Mutating a minibinder against L-threonylcarbamoyladenylate synthase

The target is L-threonylcarbamoyladenylate synthase from Thermoplasmata.

Target sequence: MGSENKQKMSLCILSAVDTLKKGKLVVYPTETLYGLGAVAFDERAVKKVFEAKQRPLTEPISIAVNGLEMVRKVARVNMVALKLYDAFLPGPLTLILKAEKGLSNLLVKGGKLGVRVPSHPIALKLITGVGAPLTSTSANLHGGQDPISLDIAKMQLGNRVSLYIEGGVLGGLPSTVVELTSDKPKVLRESIISKEDVLRVTNNG

Starting binder sequence: GLSEDQRRRLRVEERFKGRFNALARKYFRALKEYRLRAYEVRLEGGGDAAERIARYRAEFEVEEAEYLRKVAPLTAELEPEL

Backbone model:
Amino acid sequence: MGSENKQKMSLCILSAVDTLKKGKLVVYPTETLYGLGAVAFDERAVKKVFEAKQRPLTEPISIAVNGLEMVRKVARVNMVALKLYDAFLPGPLTLILKAEKGLSNLLVKGGKLGVRVPSHPIALKLITGVGAPLTSTSANLHGGQDPISLDIAKMQLGNRVSLYIEGGVLGGLPSTVVELTSDKPKVLRESIISKEDVLRVTNNG
Amino acid sequence: GLSEDQRRRLRVEERFKGRFNALARKYFRALKEYRLRAYEVRLEGGGDAAERIARYRAEFEVEEAEYLRKVAPLTAELEPEL
């Protein structure tokens, strides 16, 4: 029973990695909401994310990475970012960093890039299997109901997505968003990780 | 447009949303507190750092076990209503 479920999930993850590498979209669970994934370096696939969500091209989306090495390939990591990374990532924290070259302007706006290392094991396995960052945006129509379940994601996105990965009902908690494009952190959205938590980390050492 | 069955399922899921959110909030706060305390111990250093982090981890694991214990029956309660 449990062994069959683990084997089924492993095959699903392998299929999803293949789907992503072919430039197609996958809905995957995170610790917050179901996310809509495309390979971040595949501009055509990223554009499909905006089309599926009916999201304005002027409203950039974040990416999900599997660790610090991958962050450094796409963004500048200053000392404040390293402190927050060490304290809270993987987890429900999105860092807005100065972008490096190589990503589409659909992801980079004003030289800024949102980066998250999700803690959900399925999300991490997908990113690692693909070997590249994935888009990290809620798996819903722009402005639609928060996708805390696969049913909600499917009802909104339908056949615009090639594969949906079941991860159960999620808690629906948004990530905390911190902008680190200067020496002083700016908390743009407060959630489980509070502004006070951020200051404890950034003011120490 | 959503079908009538889809609207029904959304209403059911909305009824359960607050309960899932409450469990997740408690769990992720506990995880965040453990991470933050472990981070601070690593900065301070000292010969007892590993032991202190292990105690914080043990406290978090109690909360993690409680979350897992509560999520399963909540999921089982939702499933037949869908």

All structures and binding outcomes here are computed predictions, with no experimental measurements behind them.

The first mutant changes binder Val12 to Ile, at a position in the first helix that makes no lasting contact with the target. Relative to the parent sequence, meaning the best design so far, it is predicted to bind about the same. Ile12 does not engage the target either, so its extra carbon probably has nothing to contribute. Val12 stays.

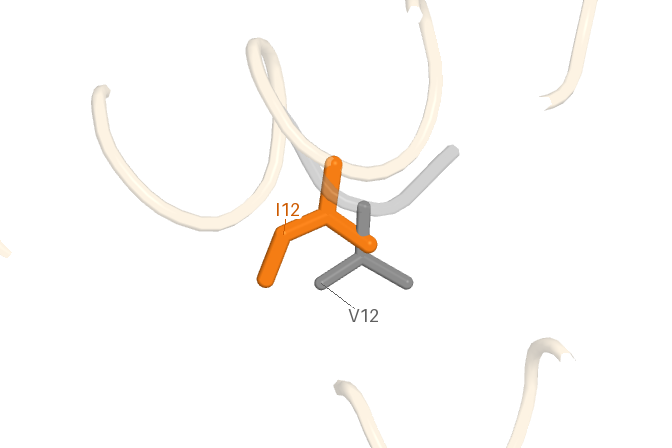
Val12 to Ile, with the old side chain gray and the new one orange; target residues, blue in close-ups, are too distant to appear here. Each close-up shows one of several predicted models, with close polar atoms joined by dashes; the text goes by what most predictions agree on, which may be fewer bonds.

Leu36 to Met alters a first-helix residue that rests against target Phe88, Asp197 and Arg200. The mutant's predicted affinity is far lower than the parent's. Methionine reaches the same residues, although binder Lys32 loses its contact with target Phe88. Branched leucine may fill this spot more snugly than a flexible, unbranched chain, but the contacts hardly explain so large a drop.

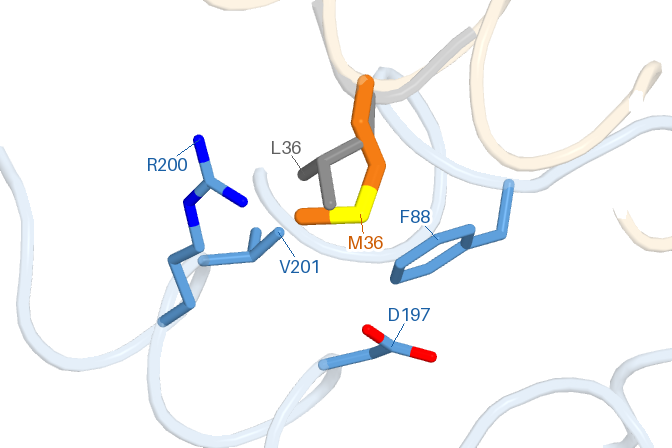
Leu36 to Met, beside target Phe88, Asp197, Arg200 and Val201.

Near the start of the helix, Arg9 to Tyr replaces a residue that forms a salt bridge with target Asp151. The prediction is worse binding. Tyr9 lies against target Met155 instead, while binder Glu13 loses its hydrogen bond to target Ser149 and binder Leu10 parts from target Ile152. A neutral ring apparently cannot make up for the charge pair and the neighboring contacts lost with it.

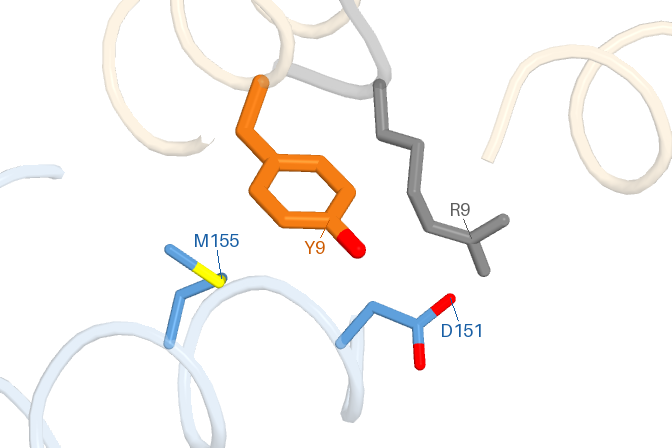
Arg9 to Tyr, with target Asp151 and Met155.

Toward the other end of the helix, Tyr39 to Met removes a ring that lies against target Asp86, Ala87 and Val201. Against the parent sequence, this mutant is expected to lose heavily on binding. Met39 keeps only Val201, binder Arg42 loses its hydrogen bond to the backbone of target Asp86, and the backbone bonds made by binder Arg35 rearrange. The broad ring probably both covers this patch and steadies its neighbors.

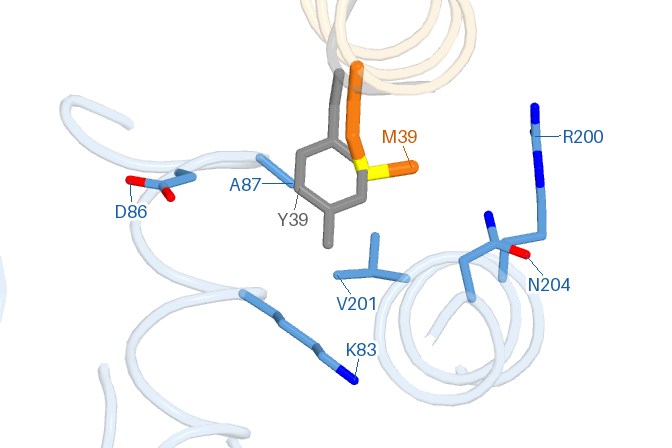
Tyr39 to Met, among target residues including Asp86, Ala87 and Val201.

Leu82 to Ile changes the binder's last residue, which sits in a loop and only grazes target Asp151. Relative to the parent sequence, it is predicted to bind worse. Ile82 has no stable target contact, while binder Leu2 gains one with target Met155 and binder Glu14 hydrogen-bonds to target Gln145. These changes do not account for the loss.

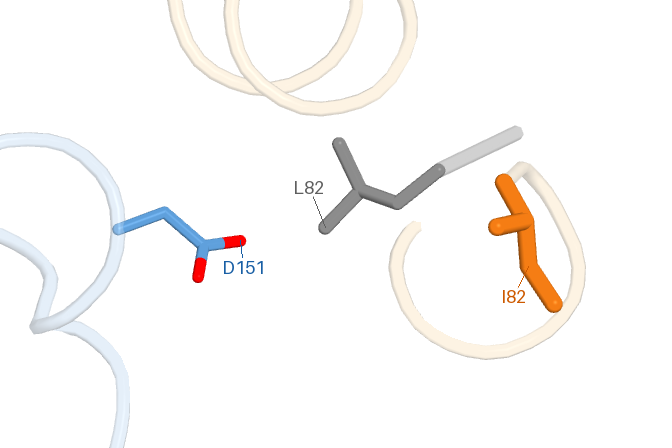
Leu82 to Ile, near target Asp151.

Arg42 to Tyr replaces a residue late in the first helix that holds target Asp86 through both a salt bridge and a hydrogen bond to its backbone. Computed affinity falls far below that of the parent sequence. The mutant cannot be placed reliably on the target, so its contacts are unknown. Losing the positive charge that pairs with the aspartate is a plausible cause.

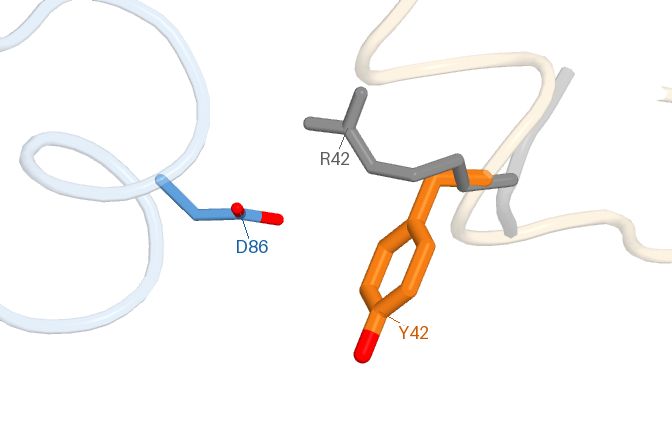
Arg42 to Tyr, with the mutant overlaid on the parent's pose beside target Asp86.

Lys32 to Arg modifies a first-helix residue that touches target Phe88, Ile192 and Ile193 and forms a salt bridge with Asp197. Here the prediction is weaker binding. Arg32 keeps the salt bridge and hydrogen-bonds to the Ile192 backbone, but gives up the hydrophobic contacts, and binder Leu36 loses touch with target Arg200. Charge alone seems insufficient, and the slimmer lysine may fit the nonpolar surface better.

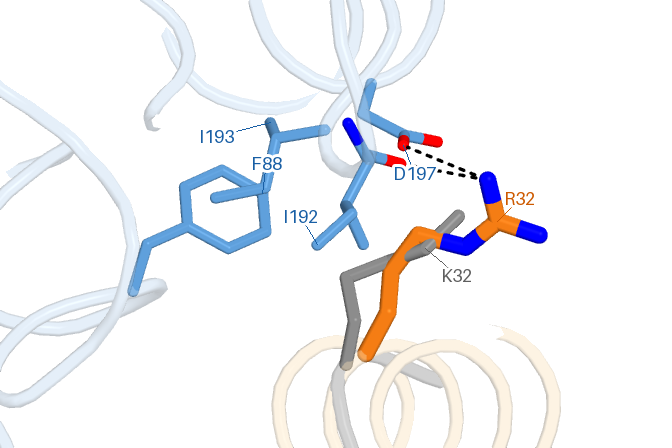
Lys32 to Arg, with target Phe88, Ile192, Ile193 and Asp197.

Arg25 to Lys makes the reverse exchange in the middle of the helix, where the arginine leans on target Leu173. The mutant is expected to tie with the parent sequence on binding. Lys25 also meets Leu173, probably because either side chain offers a stretch of hydrocarbon. The mutation is not carried forward.

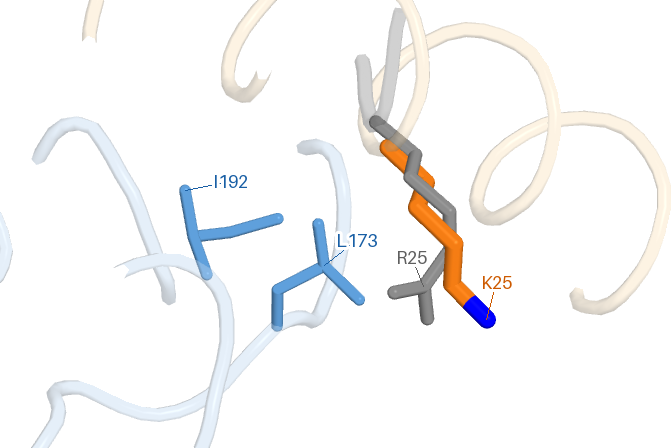
Arg25 to Lys, near target Leu173 and Ile192.

Leu36 to Gln returns to the binder leucine that sits against target Phe88, Asp197 and Arg200. Relative to the parent sequence, it is predicted to bind far worse. No trustworthy bound arrangement emerges. A polar amide is likely a poor partner for the phenylalanine, and the methionine result suggests that shape matters here as well as hydrophobicity.

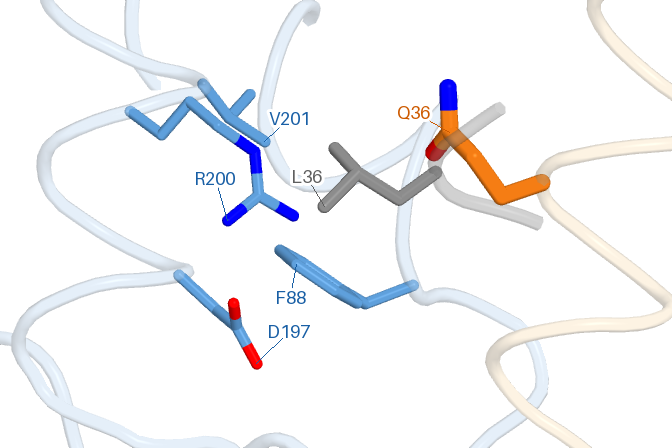
Leu36 to Gln, shown with target Phe88, Asp197, Arg200 and Val201.

Glu13 to Tyr changes a residue early in the helix that hydrogen-bonds to target Ser149, touches Ile152 and sits close to the similarly charged Asp151. The mutant's predicted affinity is higher than the parent's. Tyr13 hydrogen-bonds to both Ser149 and Asp151 and nestles against them and Ile152. The likely benefit is that a repelling neighbor becomes a bonding partner. This mutant becomes the parent sequence.

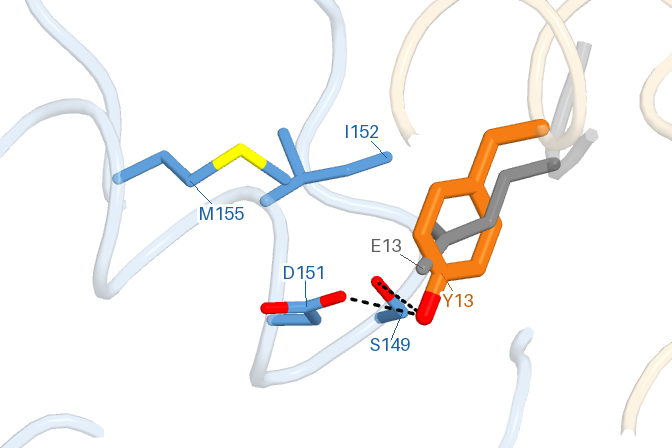
Glu13 to Tyr, with target Ser149, Asp151, Ile152 and Met155.

Phe28 to Tyr adds a hydroxyl to a mid-helix ring that, in the current parent, contacts target Glu31, Leu173 and Ile192. The prediction is no real difference in binding. Tyr28 keeps Glu31 and Ile192, drops Leu173 and makes no hydrogen bond to the target, so the hydroxyl seems to offer little. Phe28 stays.

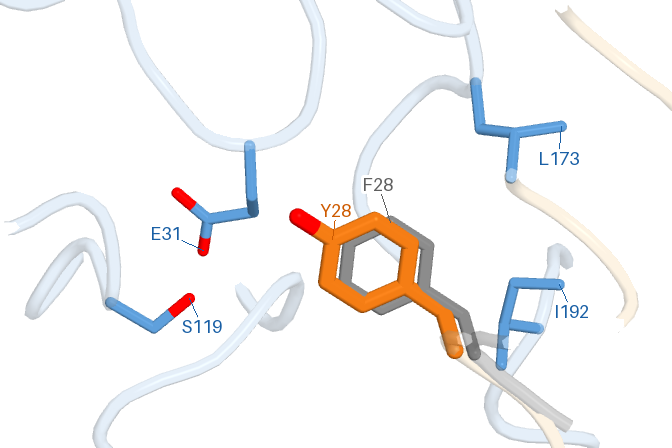
Phe28 to Tyr, among target Glu31, Ser119, Leu173 and Ile192.

Gln6 to Glu puts a negative charge near the start of the helix, where the glutamine touches target Met155. Against the parent sequence, modelled binding comes out about even. Glu6 retains that contact, probably because the side chains are so alike in shape. A hydrogen bond also appears between binder Glu14 and target Gln145, without evident benefit, and Gln6 is kept.

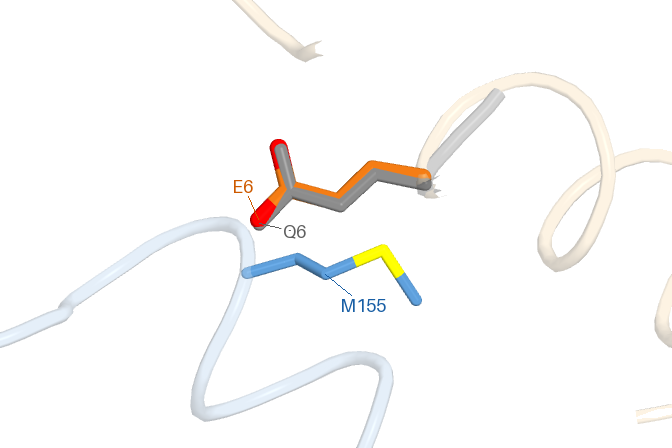
Gln6 to Glu, beside target Met155.

Arg9 to Gly removes the binder side chain that pairs with target Asp151. Relative to the parent sequence, it is predicted to bind far worse. Gly9 makes no lasting contact, binder Tyr13 loses its hold on Asp151, and binder Asn21 loses a hydrogen bond to the backbone of target Gly171. As with tyrosine at this position, the missing salt bridge is a likely cause, and glycine may also loosen the helix.

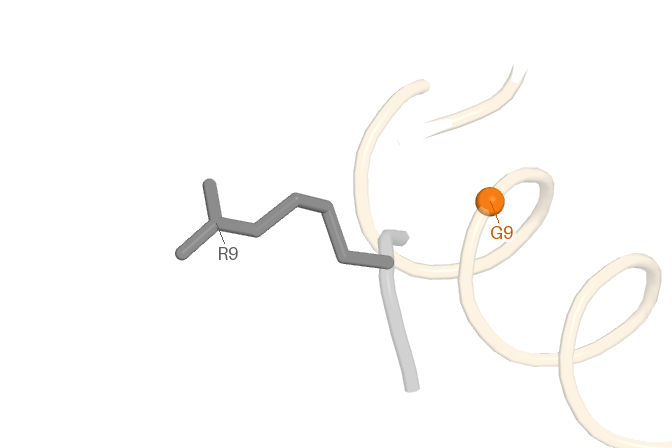
Arg9 to Gly, with the parent binder overlaid on the mutant's pose and no target residue near enough to draw.

Arg35 to Ile replaces a first-helix residue that hydrogen-bonds to the backbone of target Ala87, Leu89 and Pro90 and lies along Phe88 and Leu89. Computed affinity is far lower than for the parent sequence. Ile35 touches Ala87 and Phe88, but its side chain cannot donate hydrogen bonds, and binder Lys32 also slips off Phe88. A target helix ends here, and its exposed carbonyl oxygens probably favor arginine's reach and donor groups.

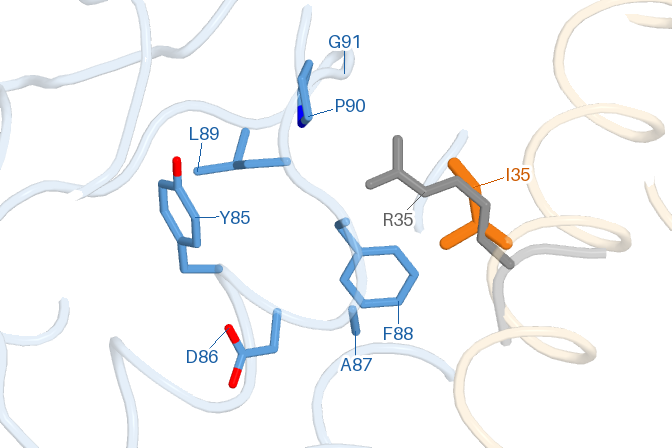
Arg35 to Ile, along the target segment from Tyr85 to Gly91.

Phe28 to Ile swaps the binder ring that contacts target Glu31, Leu173 and Ile192 for a smaller, branched side chain. The prediction is essentially unchanged binding. Ile28 keeps those partners and adds target Pro92. Together with the tyrosine result, this suggests that nonpolar bulk is enough here, aromatic or otherwise. The parent keeps Phe28.

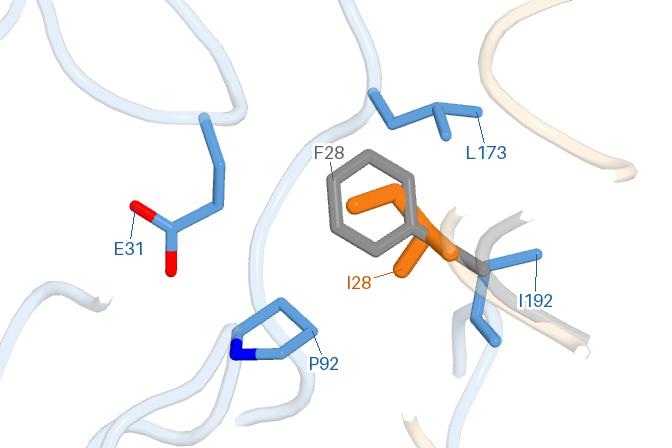
Phe28 to Ile, with target Glu31, Pro92, Leu173 and Ile192.

Tyr39 to Trp enlarges the binder ring that covers target Asp86, Ala87 and Val201. Against the parent sequence, it is expected to tie on binding. Trp39 preserves those contacts, hydrogen-bonds to Asp86 and reaches target Asn204, while binder Leu43 meets target Gly205. Either ring seems to supply the broad surface that methionine lacks, and the extra contacts bring no clear gain. Tyr39 is retained.

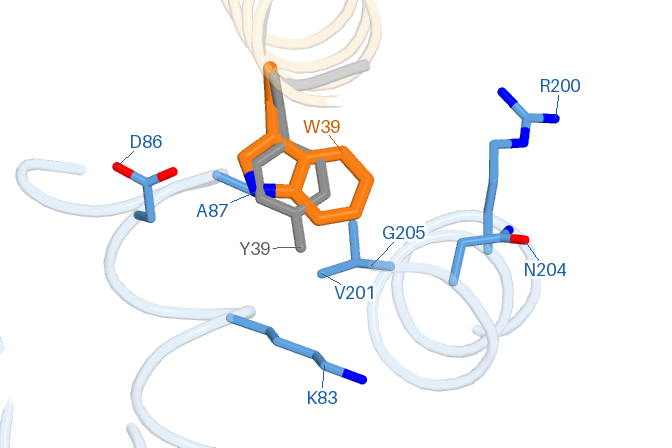
Tyr39 to Trp, among target residues including Asp86, Ala87, Val201, Asn204 and Gly205.

Arg25 to Glu reverses the charge of a binder residue that now touches target Leu173 and Ile192. Predicted affinity is similar to that of the parent sequence. Glu25 holds both contacts, and binder Leu10 gains a backbone hydrogen bond with target Gln145. With arginine, lysine and glutamate faring alike, charge appears unimportant here. Arg25 stays.

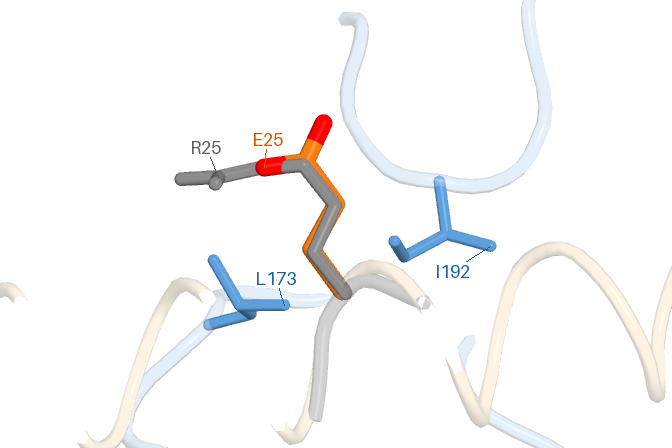
Arg25 to Glu, beside target Leu173 and Ile192.

Leu31 to Trp places a large aromatic side chain at a first-helix position where leucine has no stable target contact. The prediction is better binding. Trp31 reaches target Phe88, Gly91, Pro92 and Ile193. Binder Lys32 gives up its packing against Phe88 and Ile192, while binder Phe28 gains target Pro92 and binder Asn21 gains target Leu173. The indole probably covers a nonpolar patch that leucine is too short to reach. This mutation is kept.

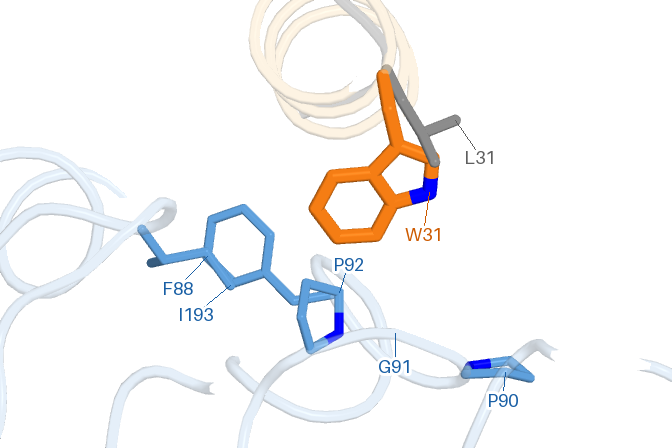
Leu31 to Trp, with target Phe88, Pro90, Gly91, Pro92 and Ile193.

The best design overall combines Glu13 to Tyr with Leu31 to Trp. It is predicted to bind far better than the starting sequence, and its interface is modelled with confidence.

Final binder sequence: GLSEDQRRRLRVYERFKGRFNALARKYFRAWKEYRLRAYEVRLEGGGDAAERIARYRAEFEVEEAEYLRKVAPLTAELEPEL

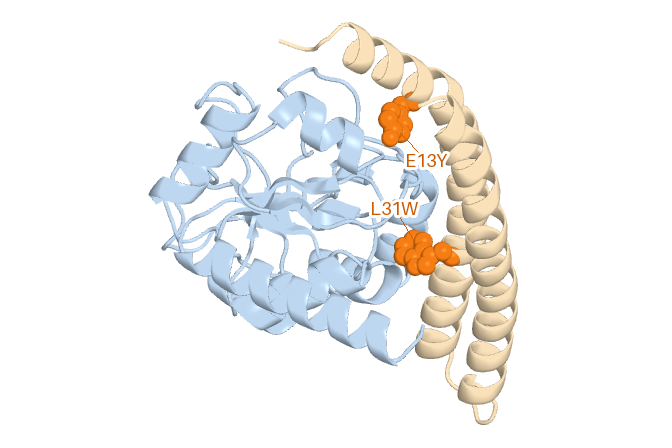
The final complex, with the target pale blue, the binder pale orange, and the side chains from Glu13 to Tyr and Leu31 to Trp as orange spheres.

For this target, the predictions favor a long binder helix that combines close packing with well-placed hydrogen-bond donors. Around target Phe88, they prefer a large aromatic at binder position 31, arginine at 35 to bond with the target backbone, and leucine at 36. Nearby, they favor lysine at 32 facing target Asp197, tyrosine or tryptophan at 39, and arginine at 42 facing target Asp86, although only its bond to the backbone persists in the final model. Around target Asp151, they favor arginine at binder position 9 for the salt bridge and a neutral donor, tyrosine, at 13.

Binder positions 6, 12, 25 and 28 tolerate the substitutions tried, with no predicted gain. The predictions argue against placing a negative charge beside target Asp151, removing the binder arginines at 9, 35 or 42, or giving up the ring at 39. They also warn against assuming that a conservative mutation is harmless, since Leu36 to Met, Lys32 to Arg and Leu82 to Ile all weaken modelled binding.